# Reshaping a minibinder for an I36 peptidase inhibitor

A positively charged arginine sits on a loop of our target, a protein of peptidase inhibitor family I36 from Actinomycetes. Nearby lie a strand of acidic and hydrophobic residues and a valine–leucine patch. Every structure here is computed, and each verdict rests on a predicted interface rather than a measured affinity.

Target sequence: MRSRTLSVAFGTAIMMGGAIFGAAPAQAAGCPADSLCLYNDTDYEGIEYDFRSRLGCITLNAVLNGQANDRASSLYNNTGLVQRLYQDYEEGGKYIKISPGQAYADLRSIGIWNADHSYAGVNTFNDRISSFCGSNS

Starting minibinder, 92 residues: EKVSYTITSKNGTTTETLTVESKKLIIEYTLKVSKNSNGKKRFEITHKYTLKKTGKSFEETLRHESDNFDPSPYYMEDIDEDSDSIVERLSQ

Structure prediction before any mutation:
């Protein structure tokens, strides 16, 4: 039995795009517990970058030789923390806000917040993430 | 600045570890290469950052399954001065 049969079934569902709220998407099941997982391709494909849950912030260019910086096209927040993922280093610029358990198969269409915390609407955040912060709220 | 390197192979998994000691940090780069159930190469790369002054640490990991993946950009980090961002994160 080959895993290709399973992938075909889930591939169709993923092509619809948008956020998946609640249960973990099947294709992101490899994301470890208590981790924020960023994927360099849509639909939770490609290289998986696993960031353990912790309060506070990191600039992606400072870890993993900068290789995760500006690479994310999908993500899964498998932590108990709210994750704010910013377009610029050191929590700069616009950001997306990902609740515990949220997954997005395609960051080209996601709700974006301005630096002043006003809602900026739906637009692309694909290949934009340069820093992120975990918090309880 | 000190550098040490080890490589071991056990039960089909090769583990390479490079440890770099800089002024404020100890950075441990670990590359694990194995095979998944389909025989495709599986890579797991971990960078562990430790603040020498306090012993506090954190680590970040990436994973990829591919026969055509080149792990060298992720494993062989430029041996540079301490990252202010990492030191600040570990100092909080």
């Amino acid at each position: 039995m080959r895993s290709r049969t399973l992938s075909v079934a889930f591939g169709t569902a993923i092509m619809m795009g948008g956020a998946i709220f609640g249960a973990a998407p099947a294709q992101a099941a490899g994301c470890p517990a208590d981790s924020l997982c960023l994927y360099n391709d849509t639909d939770y494909e490609g290289i998986e970058y696993d960031f353990r849950s912790r309060l506070g912030c990191i600039t992606l260019n400072a870890v993993l030789n900068g290789q995760a910086n500006d690479r994310a096209s999908s993500l899964y927040n498998n932590t108990g923390l709210v994750q704010r993922l910013y377009q610029d280093y050191e929590e700069g610029g616009k950001y997306i806000k990902i609740s515990p358990g949220q997954a997005y198969a395609d960051l080209r269409s996601i709700g974006i917040w301005n630096a002043d915390h006003s809602y900026a609407g739906v637009n692309t955040f694909n290949d934009r993430i340069s820093s992120f912060c975990g918090s309880n709220s | 600045e000190k550098v040490s390197y080890t490589i071991t192979s056990k039960n089909g998994t090769t583990t390479e570890t490079l440890t770099v000691e800089s002024k404020k940090l100890i950075i441990e780069y670990t590359l694990k290469v194995s095979k998944n159930s389909n025989g495709k190469k599986r890579f797991e790369i971990t960078h562990k950052y430790t603040l020498k002054k306090t012993g506090k640490s954190f680590e970040e990991t990436l994973r990829h399954e591919s026969d055509n993946f080149d792990p060298s950009p992720y494993y062989m980090e430029d041996i540079d001065e301490d990252s202010d961002s990492i030191v600040e994160r570990l100092s909080q």

Mutations are always in the binder. Each mutant is built from and compared with the incumbent, the best design so far.

## E77→M

What happens when a loop glutamate becomes methionine? Predicted binding is essentially unchanged, so the starting design stays. E77 rests against target N65, whereas methionine finds no lasting partner. Binder H47 picks up contact with that asparagine, perhaps compensating.

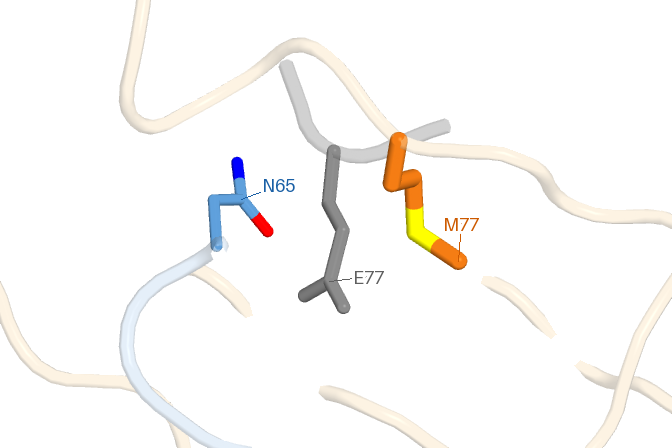
E77→M beside target N65, with the old side chain gray, the new one orange and target residues blue. Only one of the repeated predictions is pictured each time, with dashes for its possible hydrogen bonds; the discussion ignores those that don't recur across predictions.

## Y49→E

Can glutamate replace this tyrosine in strand 4? The mutation is predicted to weaken binding greatly and is dropped. Binder Y49 lies against target V63 and hydrogen-bonds to the backbone of target L64. The mutant cannot be placed reliably, but a negative charge plausibly suits this hydrophobic patch poorly.

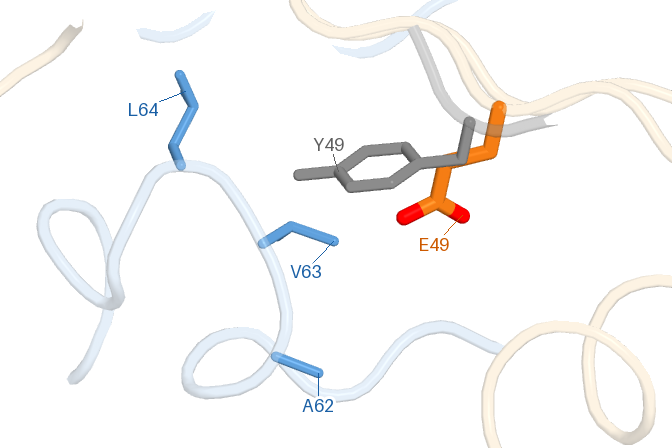
Y49→E with target A62, V63 and L64.

## R63→W

How does tryptophan fare in place of arginine on strand 5? Predicted binding falls sharply, and arginine stays. Binder R63 pairs its backbone with target E48 and forms salt bridges with target E48 and D50. The mutant's pose is uncertain, but tryptophan cannot supply that charge pairing, a likely cause of the loss.

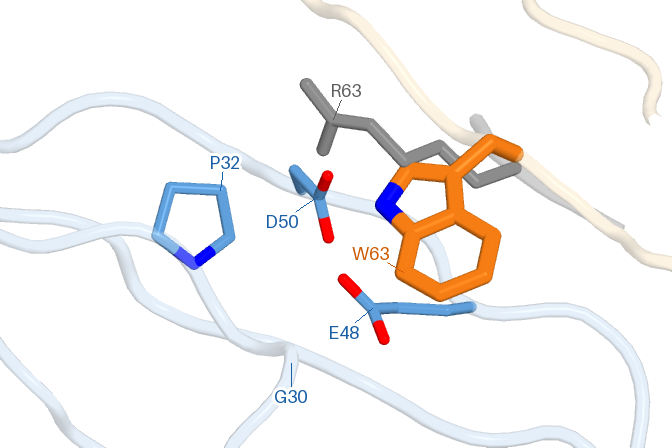
R63→W laid onto the earlier pose, with target P32, E48 and D50.

## M76→L

Does exchanging a loop methionine for leucine matter? Predicted binding holds about level, and the incumbent remains. M76 only grazes target N65, while L76 hydrogen-bonds to it through the binder backbone, a bond that needs no particular side chain.

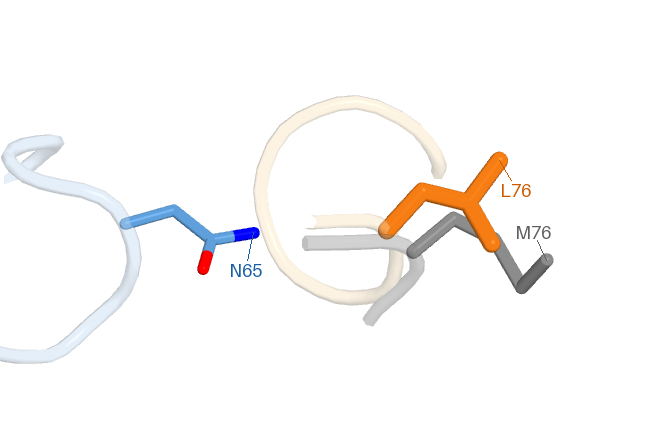
M76→L beside target N65.

## Y49→N, E59→R, H64→N and R89→K

What comes of these four mutations across strands 4 and 5 and helix 1? Together they greatly reduce predicted binding, and the set is discarded.

In the incumbent, Y49 meets target V63 and L64, H64 meets target G46 and I47, and R89 meets target R54, C57 and I58. Binder E59 has no stable partner. Disturbing several contact regions at once may be too much, but without a dependable pose no single mutation can be blamed.

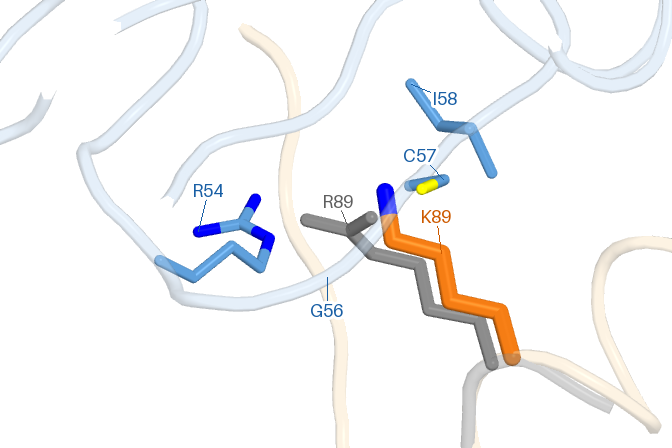
R89→K laid onto the earlier pose, with target R54, G56, C57 and I58.

## S83→I

What if a loop serine becomes isoleucine? Binding is predicted to be far weaker, so serine is retained. S83 only brushes target A62, and the mutant has no trustworthy placement. A bulky, branched side chain might distort the loop, though the contacts do not explain so large a loss.

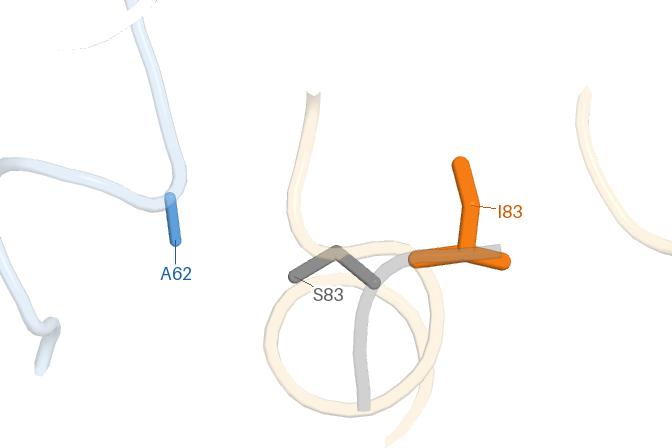
S83→I beside target A62.

## L62→A

What does trimming a strand 5 leucine to alanine do? It is predicted to strengthen binding, and this mutant becomes the incumbent. Leucine touches target I47 and Y49. Alanine keeps only the tyrosine contact, and binder Y74 now settles against that same ring. The trim may let neighbors fit better, which need not mean that the position demands a small residue.

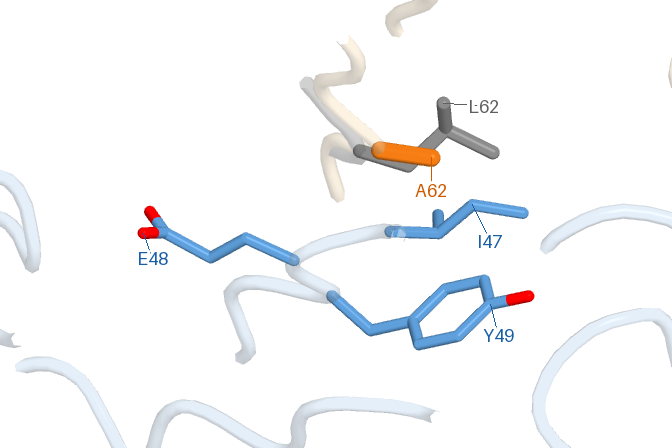
L62→A with target I47, E48 and Y49.

## R89→N

How does asparagine compare with arginine in helix 1? Predicted binding is improved, and N89 is carried forward. Binder R89 lies against target I58 but also puts its positive charge near target R54. Asparagine keeps the isoleucine contact and hydrogen-bonds to the backbone of target C57, while binder E60 gains a salt bridge to target R54. Relief of charge repulsion is a reasonable explanation.

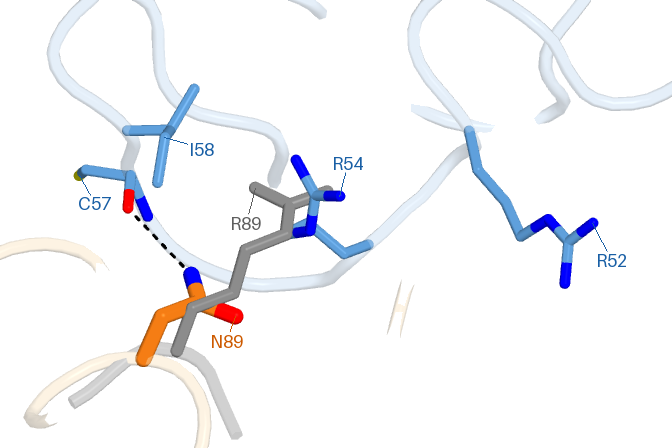
R89→N with target R52, R54, C57 and I58.

## Y49→W, F58→Y, A62→L and F69→I

Where do three aromatic replacements and the return of L62 lead? Predicted binding is much reduced, leaving the incumbent in place.

Beforehand, binder Y49 and F58 both touch target V63, binder A62 touches target Y49, and the binder's loop residue F69 touches target I47. No reliable pose emerges afterward. Undoing the helpful alanine may contribute, but its share cannot be separated from the others.

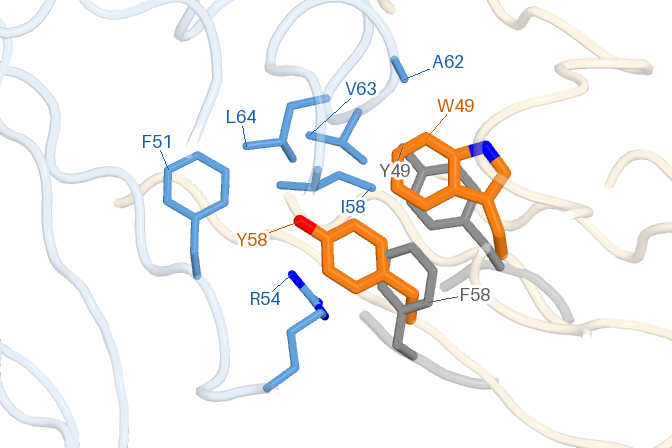
F58→Y and Y49→W laid onto the earlier pose, with target F51, R54, I58, V63 and L64.

## E60→A and N89→Q

What follows from shortening a strand 5 glutamate while lengthening the helix amide? The pair is predicted to strengthen binding, giving a new incumbent.

Binder A60 still touches target F51 and L64, but gives up glutamate's contact with target V63, hydrogen bond to target R52 and salt bridge to target R54. Binder Q89 stays against target I58, trading the bond to target C57 for one from its own backbone to target R54.

Meanwhile, binder F58 gains target F51 and I58, and binder E59 pairs backbones with target R52. Better packing and strand pairing may outweigh the lost polar contacts, which include hydrogen bonds from binder Y74. Neither mutation can be credited alone.

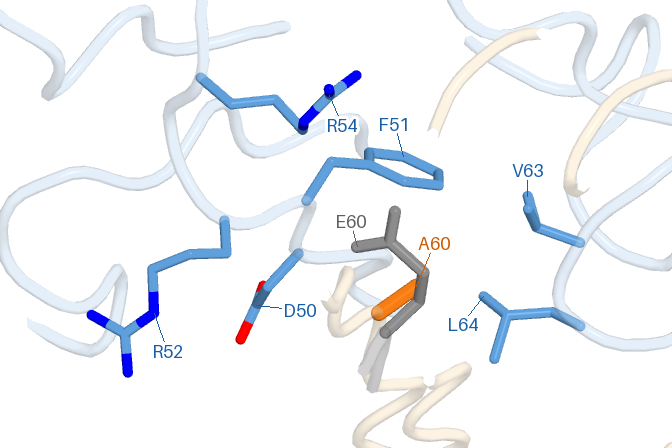
E60→A with target F51, R52, R54, V63 and L64.

## Y49→T and S85→A

How do threonine in strand 4 and alanine in helix 1 perform together? Predicted binding barely moves, and neither is adopted. Threonine loses tyrosine's hold on target V63 and L64, and alanine loses serine's faint touch on target A62. Binder H47 takes over both the valine contact and the hydrogen bond to the leucine backbone, which may cushion the loss.

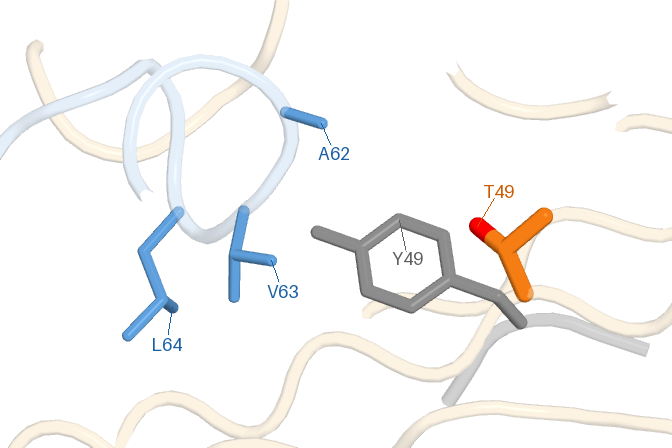
Y49→T with target A62, V63 and L64.

## F58→Y and H64→V

Do these two strand 5 mutations shift the balance? The mutant is predicted to bind about as well as the incumbent, which stays. Binder Y58 gains packing and a hydrogen bond at target R52 but loses target V63. Binder V64 keeps target I47 and loses target G46. The gains and losses may cancel.

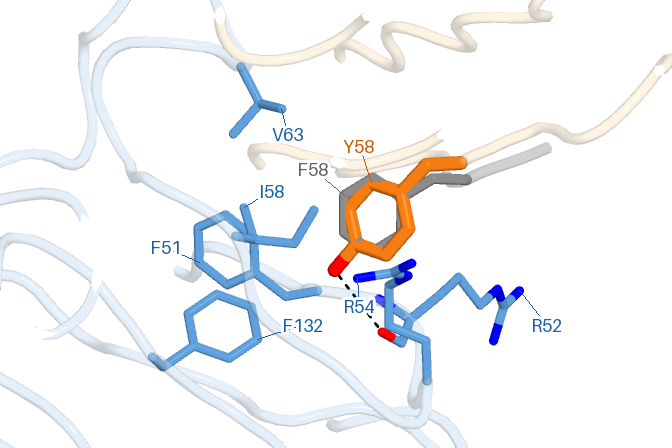
F58→Y with target F51, R52, R54, I58 and V63.

## H64→L and L90→A

What about leucine at position 64, paired with alanine in helix 1? There is no appreciable change in predicted binding, and both are set aside. Leucine covers target G46 and I47 as histidine does, while alanine removes only a marginal contact with target R54. Elsewhere, binder Q92 gains a hydrogen bond to target C57 as binder E59 loses its pairing with target R52.

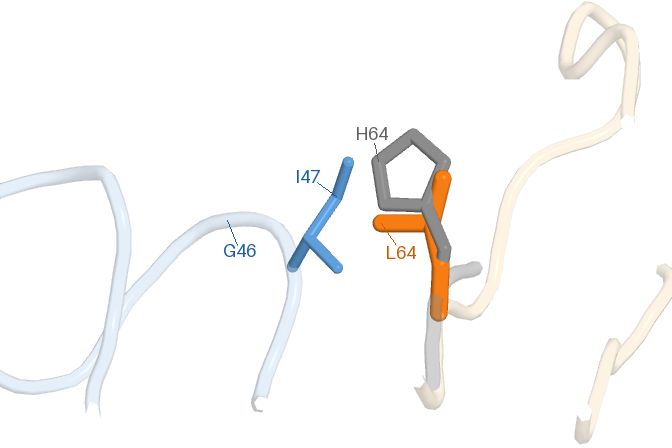
H64→L with target G46 and I47.

## Y49→N

What does asparagine at position 49 do on its own? Predicted binding is about the same, so the incumbent keeps its tyrosine. Asparagine scarcely reaches target V63, but binder H47 again steps in at target V63 and the L64 backbone. In this background, the aromatic ring appears dispensable.

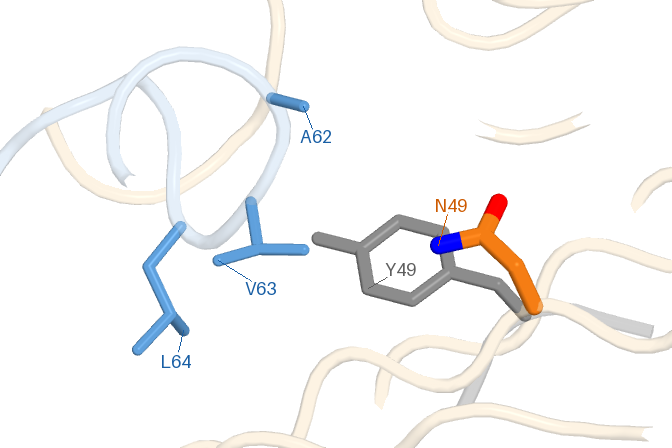
Y49→N with target A62, V63 and L64.

## H47→Q

Can glutamine stand in for the strand 4 histidine? It leaves predicted binding effectively unchanged and is not carried forward. Both side chains lie against target L64, and glutamine adds a hydrogen bond to its backbone. Possibly offsetting this, binder I86 loses target A62 and binder Q89 loses its bond to target R54.

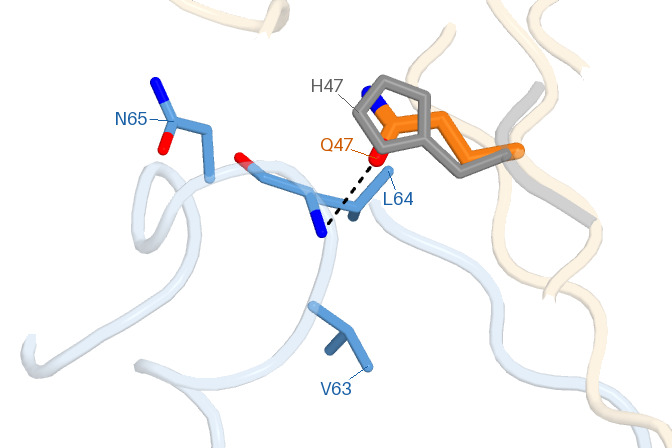
H47→Q with target V63, L64 and N65.

## Y49→N, A62→M, P73→I and Q89→Y

What happens when Y49→N joins three larger side chains in strand 5, a loop and helix 1? Predicted binding improves, and all four mutations are kept.

Binder M62 reaches target I47 as well as target Y49. Binder I73 preserves proline's backbone bond to target N65 and adds contact with target Q67. Where glutamine packs only against target I58, binder Y89 spreads across target R54, G56, C57 and I58, hydrogen-bonding to the arginine's backbone. Binder H47 again covers for the shortened residue 49.

Since Y49→N alone is neutral, the added packing from the other three probably supplies the gain, though none is tested separately.

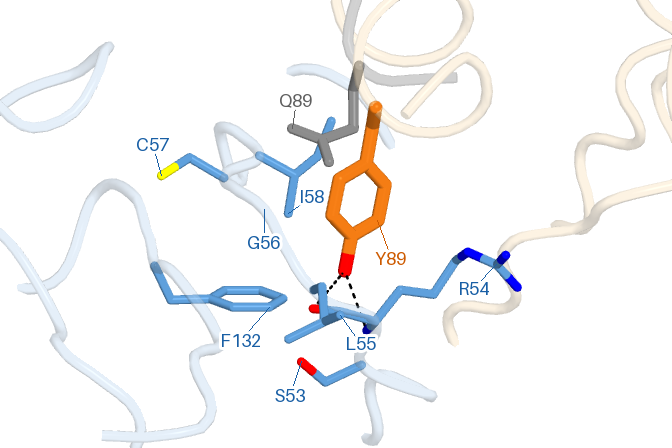
Q89→Y with target R54, G56, C57 and I58.

## The resulting design

This last mutant is the best overall and is predicted to bind far more strongly than the starting design, with a confidently modelled interface. It carries Y49→N, E60→A, L62→M, P73→I and R89→Y.

Final sequence: EKVSYTITSKNGTTTETLTVESKKLIIEYTLKVSKNSNGKKRFEITHKNTLKKTGKSFEATMRHESDNFDPSIYYMEDIDEDSDSIVEYLSQ

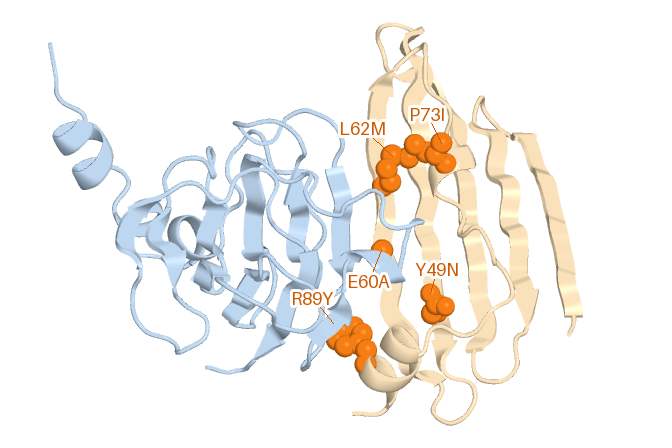
The final complex, with the target pale blue, the binder pale orange and side chains that differ from the start as orange spheres.

## What this target wants

The predictions favor a binder strand paired with the target's own: binder E59, T61 and R63 form backbone bonds with target R52, D50 and E48. They favor a positive side chain at binder position 63, facing the acidic pair, and nonpolar packing from positions 58, 60 and 62. That means an aromatic ring and an alanine against target F51, then alanine or methionine against target Y49.

Around this strand, the favored designs place an uncharged hydrogen-bonding residue at binder position 89, near target R54. Binder H47 covers target V63 and L64 when position 49 is small and neutral, while binder residues 73 to 76 follow the loop around target N65.

The predictions argue against glutamate at binder position 49, tryptophan at 63, isoleucine at 83 and arginine at 89. Extra hydrogen bonds alone do not reliably improve predicted binding, so weigh each new contact against what its neighbors lose.